Fitting a nanobody to the thiamine biosynthesis protein ThiS

This site on ThiS from Actinomycetota mixes aromatic and aliphatic side chains with charges of both signs. A binder has to cover the nonpolar surface while leaving the charged groups with either water or a suitable partner.

Target sequence: MTNVVQSVGKSLSVPTVTVKLPAAFHVLTGGRRQLPGEGENIRDVLVDVDRECPGVLDRLMDQEGSVKRYVNVYRNDNDIRGLDGLETKVENQDVIWIVPAVAGGSGTARIEESR

Starting nanobody: EVQLVESGGGVVQPGGSLRLSCAASGSIFGVDLMAWYRQAPGKQRELVALILGDGEKMSADSVKGRFTISRVNAKDTVYLQMNSLRPEDTALYYCYMDIETRDGPGEYWGQGTLVTVSS

Folding the sequences together gives this model.
């Protein structure tokens, strides 16, 4: 019978980051502009934040699990769209910025106006 | 009502510098986040840099080391010092602020100031 050495890697191996939210979210966070979050990647961090402040995920993500078009997400100084998107890995003490994105309006262009 | 007015755009050669400014006016009880965005022809508007009331700031990787955001809280004014400009920095630059007013917090955008980097 071989001995199995169990890894004791626990919550200390899970990164803790700071999530900075725009003013539009303050009704969901009780006015807080930032929250701590835990997770290995952006998606897991945002899920963790939603546990503390229900509704944050629904405002950030569409039904297909993608980031909505009226926000952008930065890991530190890099837009996650230039990384691995929501699967972008985070490191302890990273700062995740949720910022407005103008292109995320409802502007389904039926508008036949010249540009 | 609250208005944001940008200034400082213009035409400059590659390697040159410009300083953008944006002042908020109106019934302002406080400003949290101030930022600059830009929109190049055919592209979506993108964040350039942001700064919080306590001075914490972030610049997008594409401008890091070349652009510096700063603010003067007493004047509700944000600046963008743009150095080592490149043709790909050509865009309409927009001021953005999270502003507390008597009607609550709100998101405010300026009208934009054009920066053209061309030889």
């Amino acid at each position: 019978m071989t001995n199995v050495v169990q890894s004791v890697g626990k919550s200390l191996s899970v990164p803790t980051v700071t999530v900075k939210l725009p003013a539009a979210f303050h009704v969901l966070t009780g006015g807080r502009r930032q929250l701590p979050g835990e997770g290995e990647n952006i998606r897991d961090v945002l899920v963790d934040v939603d546990r503390e402040c229900p509704g944050v995920l629904d405002r950030l993500m569409d039904q297909e699990g993608s980031v909505k078009r009226y926000v952008n997400v930065y890991r530190n100084d890099n837009d996650i769209r230039g990384l691995d998107g929501l699967e972008t890995k985070v490191e302890n003490q990273d700062v995740i910025w949720i910022v407005p994105a103008v292109a995320g309006g409802s502007g389904t262009a039926r508008i036949e106006e010249s540009r | 009502e609250v208005q944001l007015v940008e200034s400082g755009g213009g035409v400059v050669q590659p390697g040159g510098s410009l300083r953008l400014s944006c002042a908020a006016s109106g019934s302002i009880f406080g400003v949290d986040l101030m930022a600059w965005y830009r929109q190049a022809p055919g592209k979506q508007r993108e964040l350039v840099a942001l700064i919080l009331g306590d001075g914490e700031k972030m610049s997008a990787d594409s401008v890091k080391g070349r652009f510096t955001i700063s603010r003067v809280n007493a004047k509700d004014t944000v600046y963008l010092q743009m150095n080592s400009l490149r043709p790909e920095d050509t865009a309409l630059y927009y001021c953005y602020m999270d502003i507390e007013t008597r009607d609550g917090p709100g998101e405010y955008w300026g009208q934009g100031t054009l920066v053209t980097v061309s030889s």

All structures and outcomes here are computed rather than measured, with each prediction judged at the binding interface. Numbering runs sequentially along each chain, not by an antibody scheme. Substitutions are always in the nanobody and are made on the working design, the best so far.

1. What does Asp32Glu/Glu56Lys do? Asp32 in CDR1 forms a salt bridge with target Arg33, while Glu56 in CDR2 pairs with target Lys20 and lies against Trp97. The variant is far less likely to bind, by the model, and has no reliable placement. Lysine facing lysine is a plausible cause, though the substitutions are not separated.

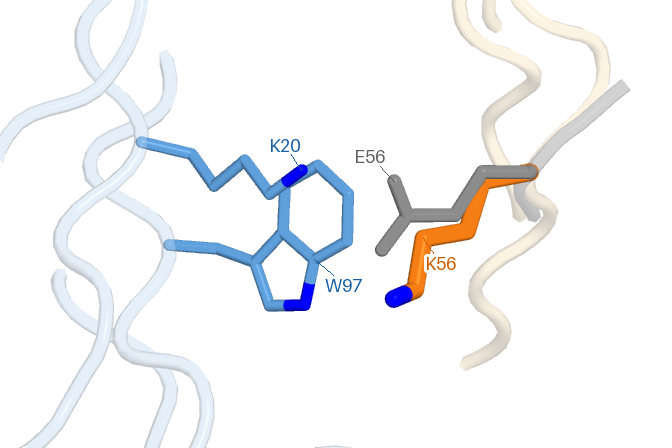
Glu56Lys, overlaid on the earlier pose near target Lys20 and Trp97, with the old side chain gray, the new one orange and target residues blue. Here and below, any dashes link polar atoms that lie close in one sampled model; the text counts only contacts that most of the models share.

2. How does Ser59Asn/Tyr96Lys/Pro105Arg fare? Ser59 in CDR2 grazes target Asp77. In CDR3, Tyr96 rests on target Pro100, and Pro105 brushes target His26 and Arg33. The modelled interface deteriorates sharply, leaving no trustworthy pose. Trading a ring for a charge beside the target's proline may contribute.

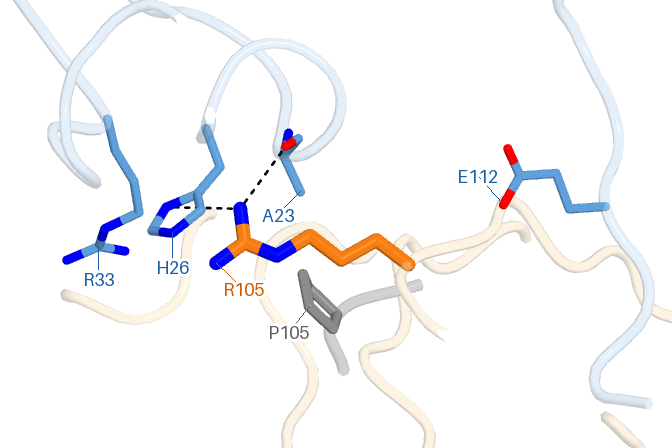
Pro105Arg with target Ala23, His26 and Arg33.

3. What follows from Met58Leu? Met58 in CDR2 lies against target Tyr74, Asp77 and Trp97. This step comes out far behind in the prediction, without a dependable pose. Both residues are hydrophobic, so the fit probably relies on methionine's flexible, unbranched shape.

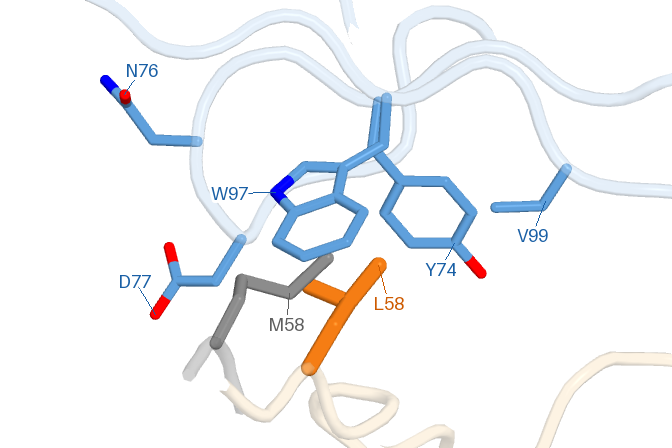
Met58Leu with target Tyr74, Asp77 and Trp97.

4. What about Leu33Phe? Leu33 in CDR1 makes no consistent contact with the target. The substitution is predicted to stabilize the complex and enters the working design. The pose shifts and Phe33 meets target Pro100, suggesting that the larger ring reaches nonpolar surface that leucine misses.

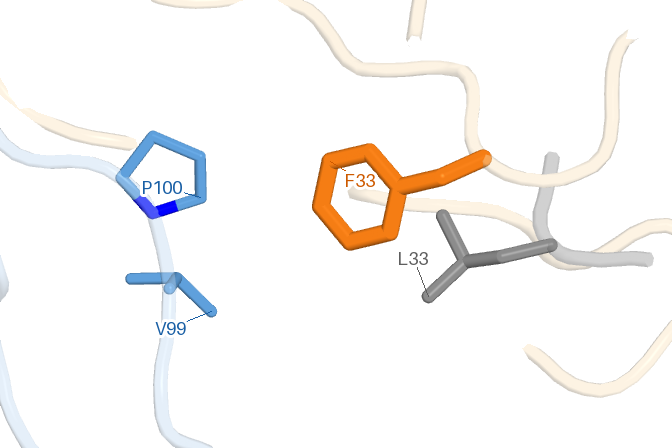
Leu33Phe with target Val99 and Pro100.

5. Where does Asp32Tyr/Leu52Asp/Gly106Phe lead? Asp32 pairs with target Arg33, Leu52 in CDR2 touches target Trp97, and Gly106 in CDR3 has no lasting partner. The modelled interface improves, and all three are carried forward. In a shifted pose, Tyr32 covers target Pro22, Ala23 and Arg33, Asp52 adds a salt bridge to target Lys20 while keeping Trp97, and Phe106 skims target Arg110. Broader packing and the new charge pair may outweigh the lost salt bridge, but no single substitution can be credited.

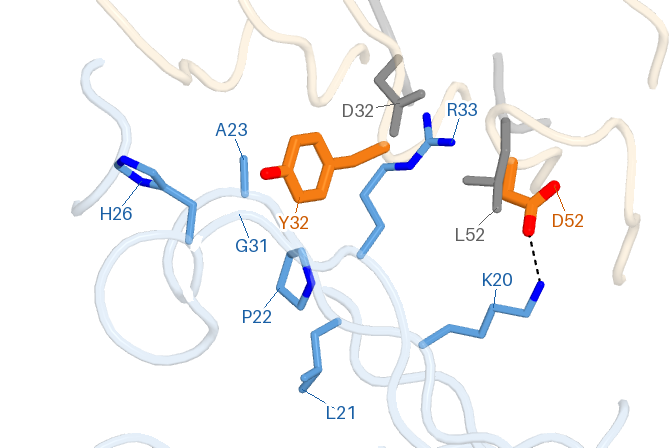
Asp32Tyr and Leu52Asp with target Lys20, Pro22, Ala23 and Arg33.

6. What difference does Phe106Tyr make? Phe106 has only a glancing contact with target Arg110. The prediction is essentially unchanged, and phenylalanine stays. Tyr106 just brushes target Ala23, so the added hydroxyl seems to have little to gain or disturb.

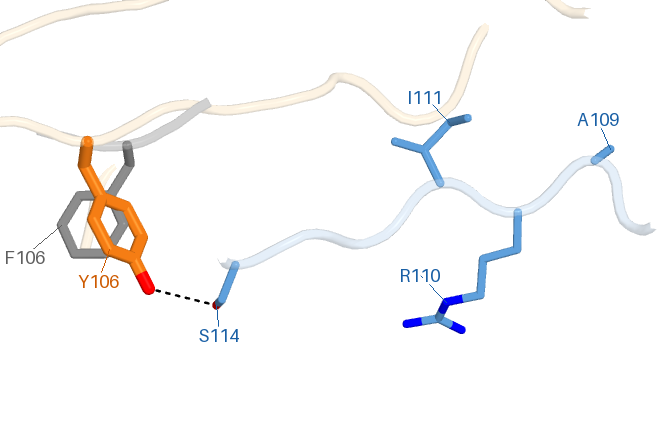
Phe106Tyr with target Ala109, Arg110 and Ile111.

7. What happens with Phe33Gly? Phe33 now sits against target Lys20, Leu21, Pro22 and Trp97. By the model, the variant is less likely to bind. Gly33 makes no lasting contact, the pose moves, and the nanobody's Tyr32 loses target Pro22 and Ala23. The ring apparently fills space and also helps position its neighbour.

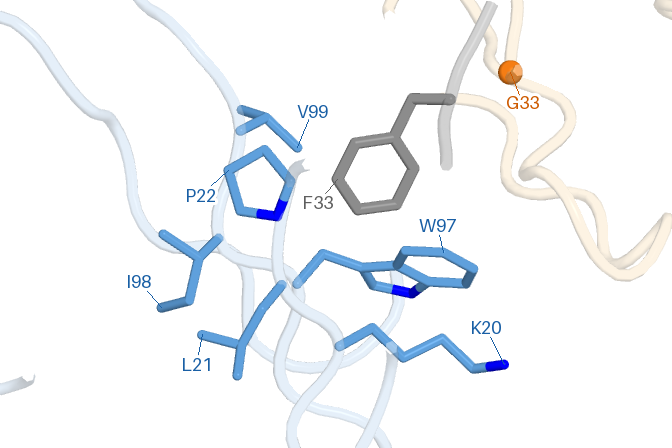
Phe33Gly with target Lys20, Leu21, Pro22 and Trp97.

8. How does the site respond to Asp52Arg? Asp52 pairs with target Lys20 and touches Trp97. The substitution is predicted to destabilize the complex. Arg52 contacts both residues, but puts a positive charge beside the lysine, and the shifted pose draws the nanobody's Tyr32 and Phe33 off target Pro22. Replacing attraction with repulsion is the likely reason.

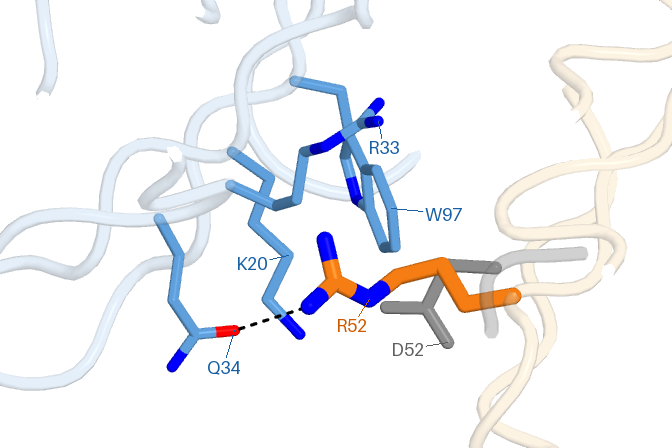
Asp52Arg with target Lys20, Arg33 and Trp97.

9. What comes of Met58His? Met58 still nestles against target Tyr74, Asp77 and Trp97. The modelled interface deteriorates greatly. His58 keeps those neighbours and adds hydrogen bonds to target Asp77 and the backbone of Asn76, so the contacts do not explain the loss. As with leucine, the side chain may fit less well than pliable methionine.

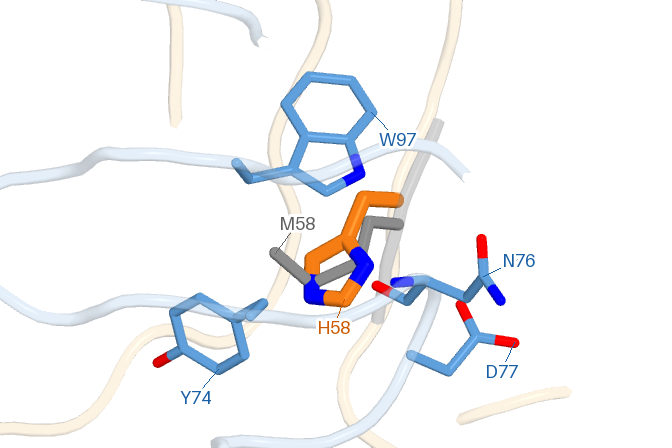
Met58His with target Tyr74, Asn76, Asp77 and Trp97.

10. What is the effect of Asp52Tyr/Glu107Asp/Tyr108Lys? Asp52 holds the salt bridge to target Lys20. In CDR3, Glu107 lightly touches target Pro100 and Ala109 to Ile111, and Tyr108 grazes target Gly107. The trio falls far behind in the prediction. Tyr52 lies against target Lys20, Arg33 and Trp97 and hydrogen-bonds to the Leu21 backbone, Asp107 meets target Arg110, and Lys108 finds no steady partner. Losing the salt bridge may matter, though the CDR3 substitutions could share responsibility.

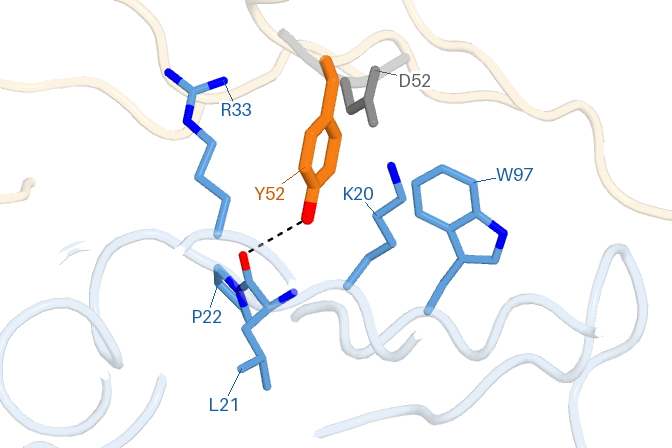
Asp52Tyr with target Lys20, Leu21, Arg33 and Trp97.

11. How does Tyr32Phe/Asp98Lys/Phe106Tyr turn out? Tyr32 covers target Pro22, Ala23 and Arg33, and Phe106 skims target Arg110. Asp98 in CDR3 touches target Pro22 and Ala23 and hydrogen-bonds to the latter's backbone. The model finds binding much less likely and settles on no credible pose. Phe106Tyr alone is neutral, so suspicion falls on the other two, especially lysine, which cannot accept a backbone hydrogen bond as aspartate can.

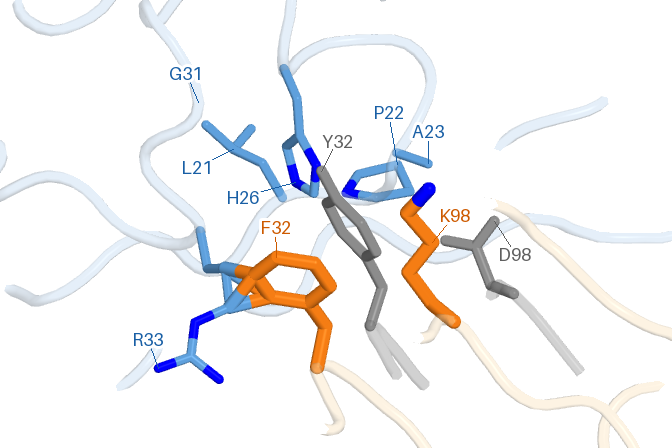
Tyr32Phe and Asp98Lys with target Pro22, Ala23 and Arg33.

12. What does Phe33Lys/Asp52Tyr bring? Phe33 contacts target Lys20 to Pro22 and Trp97, while Asp52 pairs with that same lysine. Together the substitutions are predicted to destabilize the complex severely, and its arrangement becomes uncertain. They probably combine a charge on largely nonpolar surface with the loss of a salt bridge.

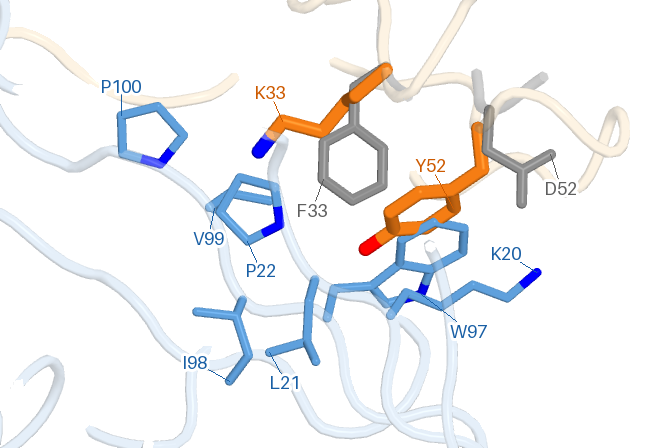
Phe33Lys and Asp52Tyr, overlaid on the earlier pose near target Lys20, Pro22 and Trp97.

13. And Tyr96Trp/Pro105Lys? Tyr96 rests on target Pro100, and Pro105 now lies against target Ala23 and His26. This pair comes out ahead in the prediction and joins the working design. Trp96 spans target Val99 and Pro100, while Lys105 has no stable contact. The nanobody's Phe106 gains target Ala23 and Ala24, although its framework Tyr37 loses target Pro100. Either the wider ring or a loop freed of proline could be responsible.

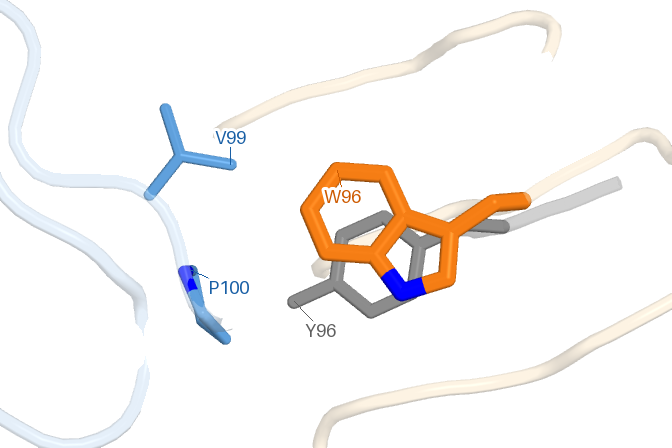
Tyr96Trp with target Val99 and Pro100.

14. What results from Phe33Tyr/Leu50Tyr/Asp52Gly? Phe33 now contacts target Lys20 to Pro22 and Trp97 to Val99. Leu50 in CDR2 touches target Trp97 and Val99, and Asp52 still pairs with target Lys20. The modelled interface deteriorates drastically, with no convincing pose. Crowding by the tyrosines and loss of the charge pair are both possible causes.

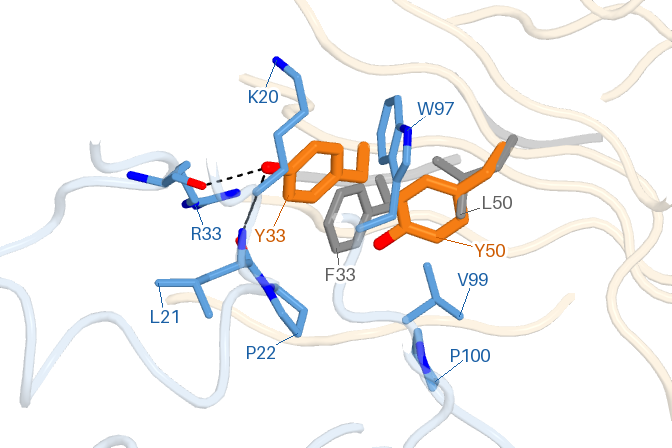
Phe33Tyr and Leu50Tyr with target Lys20, Pro22, Trp97 and Val99.

15. What does Asp98Glu change? Asp98 sits against target Pro22 and Ala23, with a hydrogen bond to the Ala23 backbone. The variant comes out behind in the prediction. Glu98 keeps these interactions, but the nanobody's Tyr32 exchanges target Pro22 for His26, and its Phe33 and Trp96 lose target Val99. The extra methylene seems to unsettle the surrounding rings.

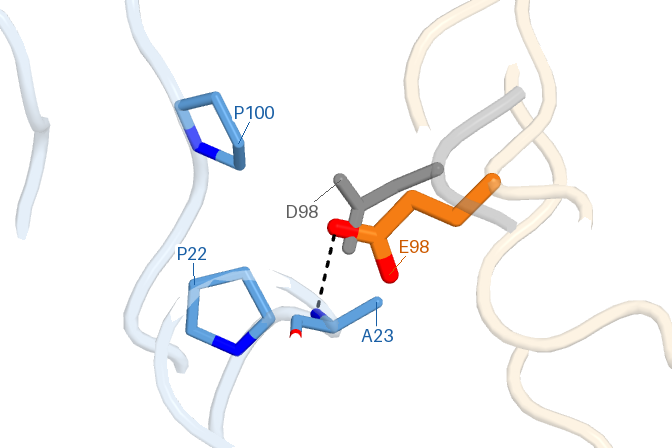
Asp98Glu with target Pro22, Ala23 and Pro100.

16. How does Leu50Glu play out? Leu50 lies against target Trp97 and Val99. The substitution is predicted to destabilize the complex strongly, and no reliable pose emerges. A carboxylate here would probably have to shed water with only nonpolar surface in return.

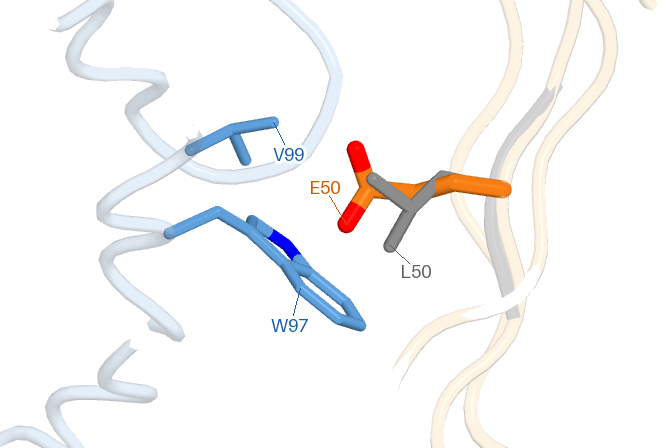
Leu50Glu, overlaid on the earlier pose near target Trp97 and Val99.

The best design is the one from step 13, carrying Asp32Tyr/Leu33Phe/Leu52Asp/Tyr96Trp/Pro105Lys/Gly106Phe. It comes out far ahead of the starting nanobody in the prediction, and its interface is modelled with confidence.

Final nanobody: EVQLVESGGGVVQPGGSLRLSCAASGSIFGVYFMAWYRQAPGKQRELVALIDGDGEKMSADSVKGRFTISRVNAKDTVYLQMNSLRPEDTALYYCWMDIETRDGKFEYWGQGTLVTVSS

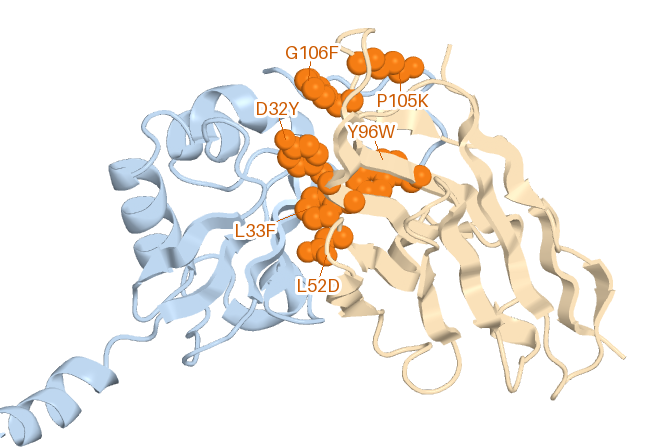
The final complex, with the target pale blue, the nanobody pale orange and side chains that differ from the start as orange spheres.

For this target, the predictions favor a nonpolar centre with acidic side chains around it. On the nanobody, that means phenylalanine at 33 between target Pro22 and Trp97, leucine at 50 against target Trp97 and Val99, and flexible methionine at 58 beside target Tyr74. The best design also has Tyr32 and Phe106 near target Ala23 and Trp96 over target Val99 and Pro100, though each arrived with other substitutions. Its Asp52 and Glu56 pair with target Lys20, Asp54 with target Arg33, and Lys64 with target Asp77, while short aspartate suits position 98 at the target's Ala23 backbone.

The predictions argue against positive charge facing target Lys20, charge on the nonpolar centre, and removal of the ring at nanobody position 33. Even conservative substitutions at nanobody positions 58 and 98 fare worse, and extra hydrogen bonds do not by themselves make a better modelled interface.